Student: The target is Immunity protein 50 from Hymenobacter: MNNLPDFIAIYGDLHDALVEQVRTMYAPEGLTLQVTVQCMKQIDEGEWVFLDMTFEHVQEFRLPLDTRTQVIFELTAVVWGDKFVFDFLPRYIPPQGIDEHRESYFYLVCSAFDVRERSMTSI

The starting nanobody is: QVQLAESGGGLVQPGGSLRLSCSASGGSFSLSTMGWYRQAPGKQRELVASIYLGDRIVTNYADSVKGRFTISRDNVEKRVYLEMNNLKPEDTAVYYCNAKRRSTRYWGQGTQVTVSS

A model of the two together, with the target as the first chain:
Amino acid sequence: MNNLPDFIAIYGDLHDALVEQVRTMYAPEGLTLQVTVQCMKQIDEGEWVFLDMTFEHVQEFRLPLDTRTQVIFELTAVVWGDKFVFDFLPRYIPPQGIDEHRESYFYLVCSAFDVRERSMTSI
Amino acid sequence: QVQLAESGGGLVQPGGSLRLSCSASGGSFSLSTMGWYRQAPGKQRELVASIYLGDRIVTNYADSVKGRFTISRDNVEKRVYLEMNNLKPEDTAVYYCNAKRRSTRYWGQGTQVTVSS
Repeated sequence: MNNLPDFIAIYGDLHDALVEQVRTMYAPEGLTLQVTVQCMKQIDEGEWVFLDMTFEHVQEFRLPLDTRTQVIFELTAVVWGDKFVFDFLPRYIPPQGIDEHRESYFYLVCSAFDVRERSMTSI
Repeated sequence: QVQLAESGGGLVQPGGSLRLSCSASGGSFSLSTMGWYRQAPGKQRELVASIYLGDRIVTNYADSVKGRFTISRDNVEKRVYLEMNNLKPEDTAVYYCNAKRRSTRYWGQGTQVTVSS
């Protein structure tokens, strides 16, 4: 999945999602970040899934010092020009423009993304 | 419907301490993540601290309060606390308790904290 409206419709703001892994991968073509979370697709249904989010051509990012265990309280994901902003730990509510996202504690700006869901029972 | 109530604000001198409390009532569901936000006049509401309490415990703090503020939670009484030490004039704001259920965000009415000599 690589459509932001569809992502928001299925996964919402990732409230209470548990960050399992953050990987940076450097290549001549650009920087790729991969974020793996456990999340609930609907809050009251109790279905928990793994979500592998791949962010391509990352232009800027900030990670918390300790990325081993993070919990997403509220994701803000927006289109900014021809790019995407994913803000996993906003400083401000709501963030107003790119400059406020840049003050956040866990965010990235990328040109493309892909999201893959995995069942917890099949892996 | 979730209802949040803050208490413990007040006027304190620089270097002083306050303890904010927030109780959650209403609804029949568990609140895994709760937090504190603050808003000074003419400024945006900003994160102070958050706590997730589930199969792991995760806290986050704004850089400006790290080492001075401590968030904690009492699951038996469904309360969240903010211990504020070494208070500075820039900590002056209305402090709001926050919780979410699904995609709905709930705010308390806020408690005023004023740090002035």

Tutor: All structures and binding effects here are computed, not measured.

Student: The first step is Tyr52Leu, Asn98Leu and Arg105Tyr. Binder Tyr52 rests against target Asp16, Leu18 and Val71, Asn98 meets Phe73, and Arg105 pairs with Glu74 and touches Ile93. Does the variant retain, exceed or fall short of the starting design's predicted binding?

Tutor: It is predicted to fall short. Leu98 still meets target Phe73, but Leu52 loses Asp16, and Tyr105 replaces the Glu74 salt bridge with a hydrogen bond. A looser hold on these acidic residues may be the cost.

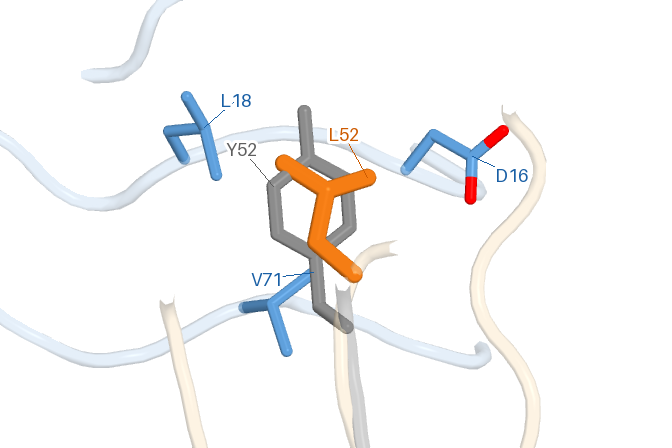
Tyr52Leu, old side chain gray and new orange, with target Asp16, Leu18 and Val71 in blue. Only one of the repeated predictions is pictured each time, with dashes for its possible hydrogen bonds; a bond that most other predictions lack is treated as absent in the text.

Student: Next come Thr33Ser, Tyr52Lys and Arg102Gly. Thr33 hydrogen-bonds to target Asp16 and touches Phe73, Tyr52 covers Leu18 and Val71, and Arg102 grazes His15. Which is predicted to bind more tightly, variant or start?

Tutor: The start, by a wide predicted margin. The variant has no reliable placement, so contacts cannot explain it, though lysine may suit that hydrophobic patch poorly.

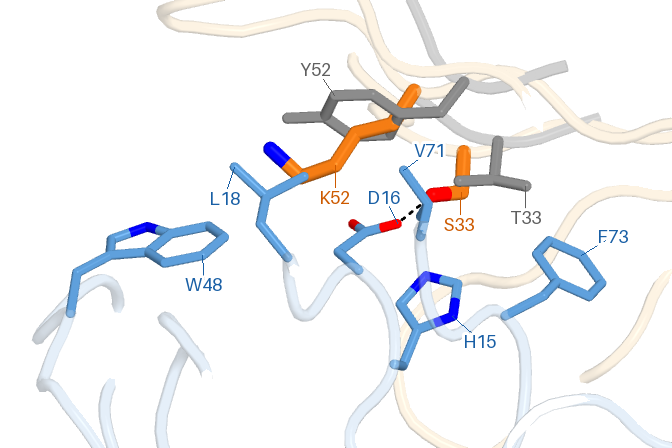
Thr33Ser and Tyr52Lys near target Asp16, Leu18, Val71 and Phe73.

Student: Arg56 forms a salt bridge with target Glu20, Lys100 with Asp13 and Glu74, and Arg105 with Glu74. Would Arg56Ser, Lys100Arg and Arg105His make modelled binding worse or better?

Tutor: Much worse in the prediction, with no dependable complex. Removing positive charges that face acidic residues is a plausible cause.

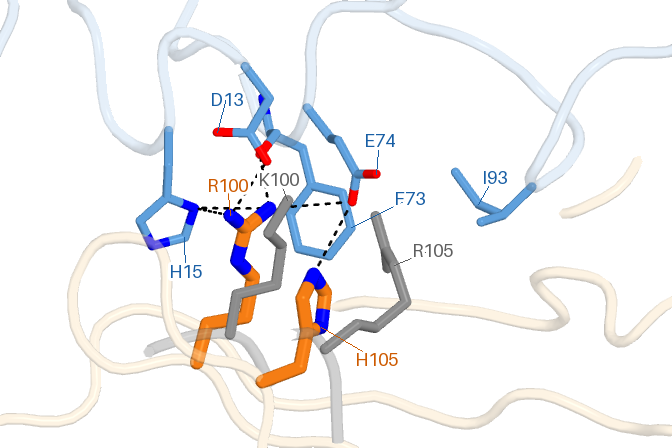
Lys100Arg and Arg105His near target Asp13, Phe73 and Glu74.

Student: Do Asp55Ile, Arg102Lys and Thr104Ser impair computed binding? Asp55 only brushes target Leu18, Arg102 grazes His15, and Thr104 has no lasting contact.

Tutor: Yes, predicted binding is badly impaired, and the binder's placement is uncertain. Such faint original contacts don't explain why.

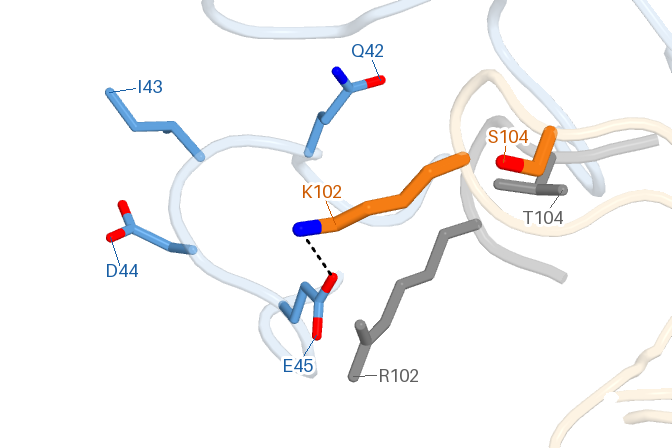
Arg102Lys and Thr104Ser with target Gln42, Ile43, Asp44 and Glu45.

Student: Are Thr33Arg, Val58Ile and Arg102Lys expected to make it bind worse? Thr33 bonds to target Asp16, Val58 lies against Gln70 and Val71, and Arg102 skims His15.

Tutor: Yes, far worse by computation, without a credible binding arrangement. Arginine may be too bulky for position 33, but its effect isn't isolated.

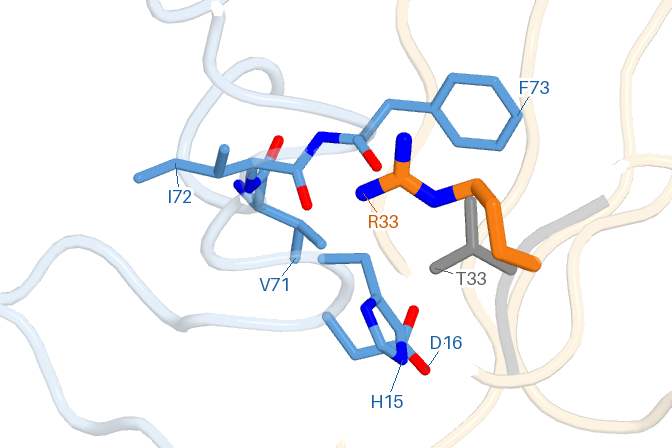
Thr33Arg near target Asp16, Val71 and Phe73.

Student: Take Ile57Val, Val58Ala and Arg101Tyr. Of the old residues, only Val58 has steady contacts, with target Gln70 and Val71. Does this match, exceed or fall short of the start?

Tutor: It exceeds it in predicted binding, and all three mutations carry forward. Ala58 keeps target Val71, Val57 brushes Thr69, and Tyr101 has no steady partner. Target Asp16 loses its contact with binder Tyr52 but gains hydrogen bonds from Ser32 and the Thr33 backbone, so CDR1 may sit better.

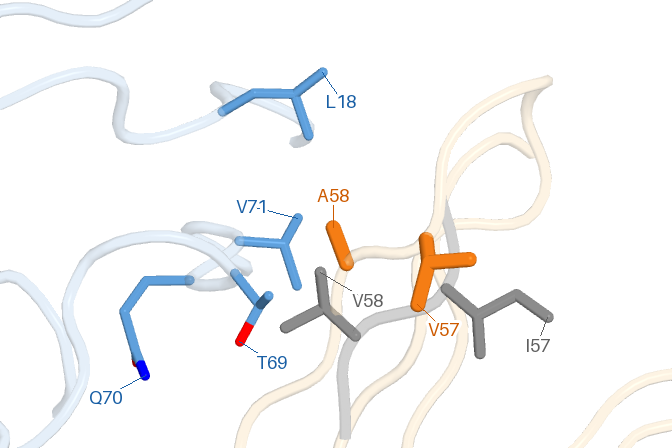
Val58Ala and Ile57Val near target Thr69, Gln70 and Val71.

Student: Now Thr33Val, Thr59Asp and Lys100Arg. Thr33 bonds to target Asp16, Thr59 shares a backbone hydrogen bond with Thr69, and Lys100 bridges Asp13 and Glu74. Which is expected to bind more tightly, this or the best design so far?

Tutor: The best design so far is strongly favored in the prediction. Asp59 trades its backbone bond for a salt bridge to target Arg68, Val33 touches Asp16 without bonding, and Arg100 keeps Asp13 but loses Glu74. The lost polar links probably outweigh the new one.

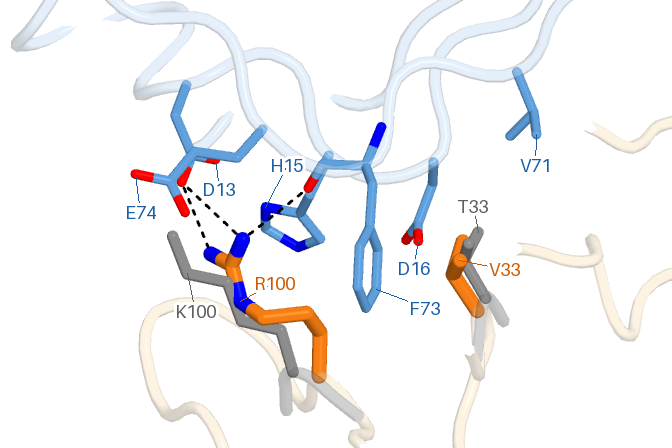
Lys100Arg and Thr33Val near target Asp13, Asp16 and Glu74.

Student: Would Ser32Gly, Thr33Asn and Ser103Arg make things worse or better? Ser32 and Thr33 both hydrogen-bond to target Asp16, while Ser103 has no regular partner.

Tutor: Better, as modelled, and this becomes the best design so far. Gly32 hardly reaches target Asp16, but Asn33 keeps its bonds there and adds others to the backbone of Val71 and Ile72. Arg103 bonds to target Gln42 and pairs with Glu45. Either set of new links could explain the gain.

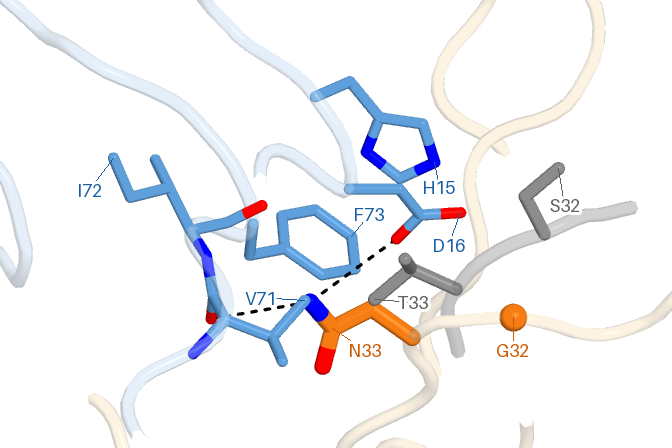
Thr33Asn and Ser32Gly near target Asp16, Val71 and Ile72.

Student: Do Asn33Thr, Ser50Asp and Asn98Ser impair modelled binding? Asn33 makes those bonds, Ser50 has no steady contact, and Asn98 leans on target Phe73.

Tutor: Yes, severely, the prediction says. Thr33 keeps target Asp16 but drops the Val71 and Ile72 bonds, Ser98 leaves Phe73, and Asp50 presses against that ring. Placing a carboxylate on a hydrophobic surface may be costly.

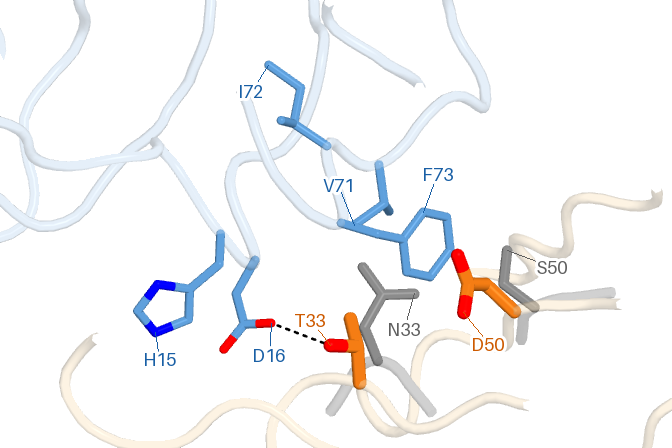
Asn33Thr and Ser50Asp near target Asp16, Val71 and Phe73.

Student: Suppose Asn33Thr and Asn98Ser come with Tyr52His instead, where Tyr52 touches target Asp16, Leu18 and Val71. Is that expected to bind worse?

Tutor: No, it is predicted to bind better, and all three are kept. His52 hydrogen-bonds to target Asp16 while still covering Leu18 and Val71. Thr33 also bonds to Asp16, and Ser98 just skims Phe73. This variant and the previous one differ only at binder positions 50 and 52, suggesting that Asp50 hurts, His52 helps, or both.

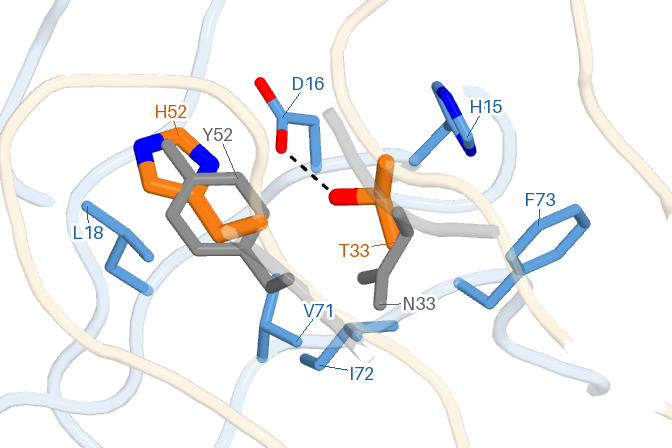
Asn33Thr and Tyr52His near target Asp16, Leu18 and Val71.

Student: Consider Ser50Arg, Arg56Val and Arg105Lys. Ser50 grazes target Val71, and Arg105 meets Phe73 and Glu74. Arg56 lies on target Leu18, pairs with Glu20 and bonds to the Val19 and Arg68 backbones. Is computed binding retained, improved or reduced?

Tutor: Greatly reduced in the prediction, which yields no trustworthy complex. Valine cannot reproduce the polar links of Arg56, and Arg50 might crowd the interface.

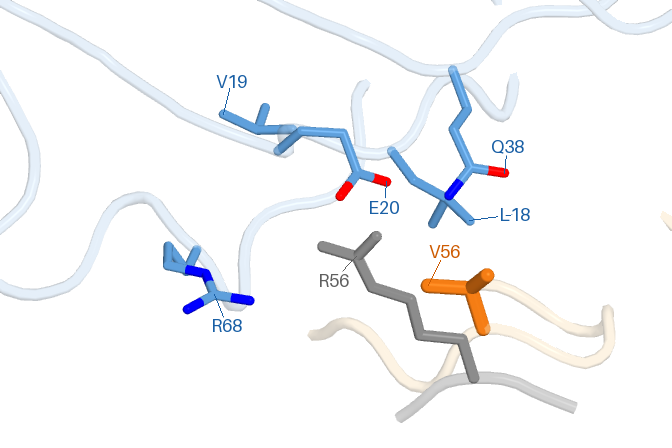
Arg56Val, overlaid on the earlier design's pose, near target Leu18, Val19, Glu20 and Arg68.

Student: With Gly32Arg, Thr33Val and Arg103Gln, which is predicted to bind more tightly, the variant or the best design so far? Gly32 skims target His15 and Asp16, Thr33 bonds to Asp16, and Arg103 now only brushes Gln42.

Tutor: The best design so far, as computed. Arg32 reaches target Asp16 and Gln103 bonds to His15, but Asp16 loses its bonds to the side chains at binder positions 33 and 52. A backbone bond from Val33 apparently doesn't compensate.

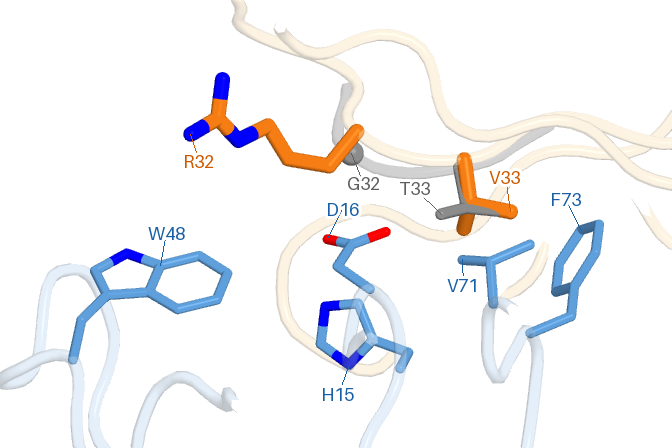
Thr33Val and Gly32Arg near target His15, Asp16 and Phe73.

Student: Would Thr33Met, Ser98Leu and Ala99Ser be worse or better? Thr33 holds target Asp16, while Ser98 and Ala99 scarcely reach Phe73.

Tutor: Predicted binding is far worse. Leu98 rests on target Phe73 and Ser99 still grazes it, while Met33 covers Val71 and Phe73 but abandons Asp16. Hydrophobic bulk seems a poor substitute for that hydrogen bond.

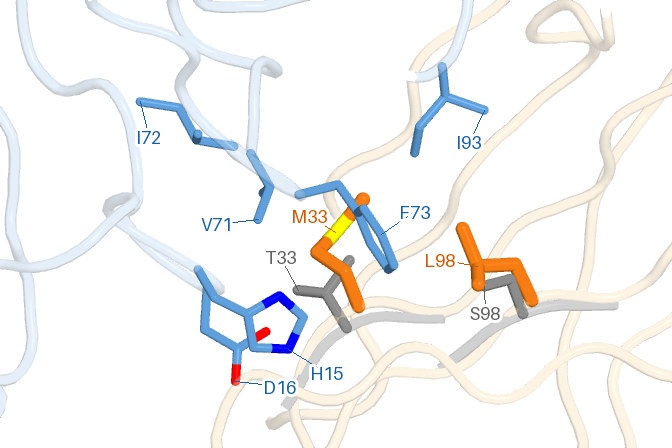
Thr33Met and Ser98Leu near target Asp16, Val71 and Phe73.

Student: Do Ala58Pro, Lys100Glu and Arg103Leu impair predicted binding? Ala58 sits on target Val71, Lys100 bridges Asp13 and Glu74, and Arg103 brushes Gln42.

Tutor: Yes, the computed loss is large, and no convincing placement emerges. Glu100 would probably repel both target acids, and proline could distort CDR2.

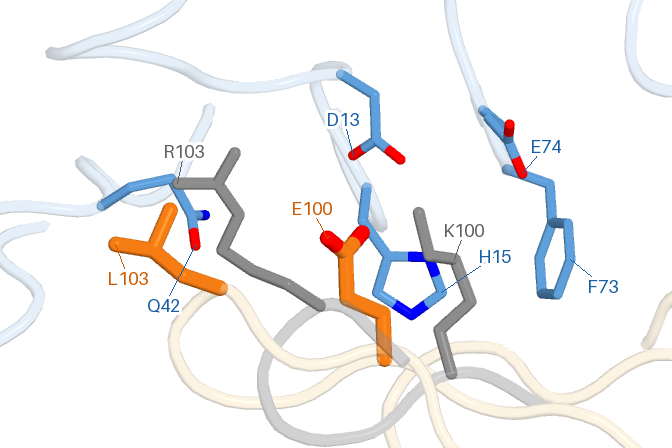
Lys100Glu and Arg103Leu with target Asp13, Gln42 and Glu74.

Student: Is a variant with His52Phe, Arg56Phe and Arg103Ser predicted to bind worse? His52 bonds to target Asp16, Arg56 pairs with Glu20, and Arg103 skims Gln42.

Tutor: Yes, it is expected to. Both phenylalanines touch target Val71, and Phe56 also meets Leu18, but neither replaces the links to Asp16 and Glu20, which likely explains the decline. Ser103 still skims target Gln42.

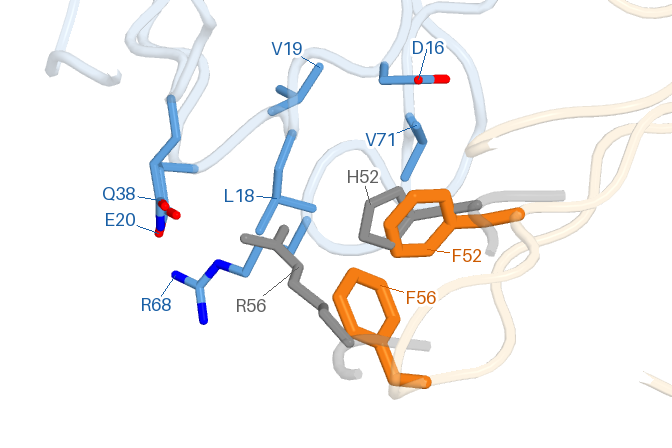
Arg56Phe and His52Phe near target Asp16, Leu18, Glu20 and Val71.

Student: What about Gly32Leu, Ala58His and Arg103Lys? Gly32 grazes target His15 and Asp16, Ala58 meets Val71, and Arg103 brushes Gln42. Does modelled binding hold, rise or fall short?

Tutor: It falls far short in the prediction. Leu32 finds no steady partner, His58 keeps target Val71, and Lys103 skims Gly12 and Gln42. Binder Thr33 no longer nestles against Asp16, and Arg56 loses target Leu18 and Val19, so the larger residues may displace their neighbors.

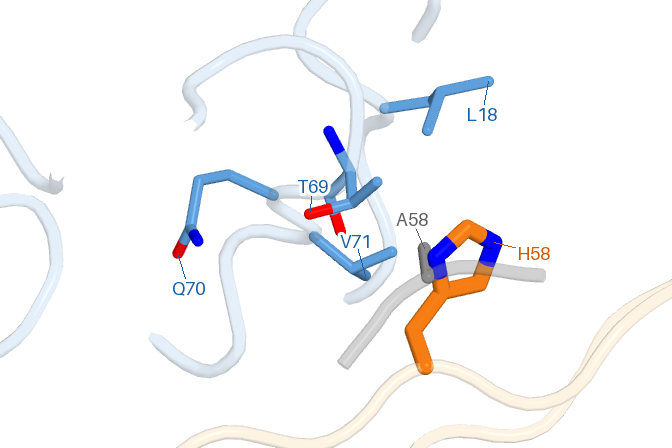
Ala58His near target Leu18, Thr69, Gln70 and Val71.

Student: Which design is best overall?

Tutor: The one from the Tyr52His step, predicted to bind far better than the start. It carries Ser32Gly, Tyr52His, Ile57Val, Val58Ala, Asn98Ser, Arg101Tyr and Ser103Arg, with position 33 back to threonine: QVQLAESGGGLVQPGGSLRLSCSASGGSFSLGTMGWYRQAPGKQRELVASIHLGDRVATNYADSVKGRFTISRDNVEKRVYLEMNNLKPEDTAVYYCSAKYRRTRYWGQGTQVTVSS

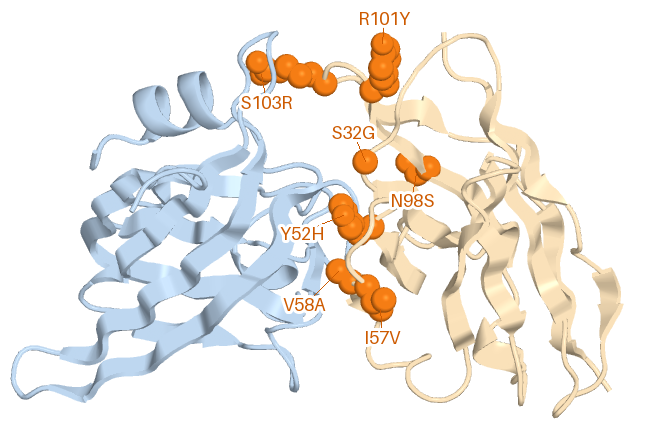
The final complex, target pale blue and binder pale orange, with side chains that differ from the start as orange spheres.

Student: So what does this target want from a binder?

Tutor: The predictions favor polar partners for its acidic residues, alongside cover for its Leu18, Val71 and Phe73. Binder Arg56 serves target Glu20, Lys100 serves Asp13 and Glu74, and Arg105 also serves Glu74. Target Asp16 appears to prefer threonine or asparagine at binder position 33 and histidine at 52, which combine hydrogen bonding with packing. The unmutated framework, notably Tyr37 and Gln44 through Leu47, holds the target's Arg91 to Ile93.

The favored design also has small residues at 32, 50 and 58. The predictions discourage charge at 50, hydrophobic or long side chains at 33, and giving up those salt bridges. Since the mutations come in groups, each single-position preference remains an inference.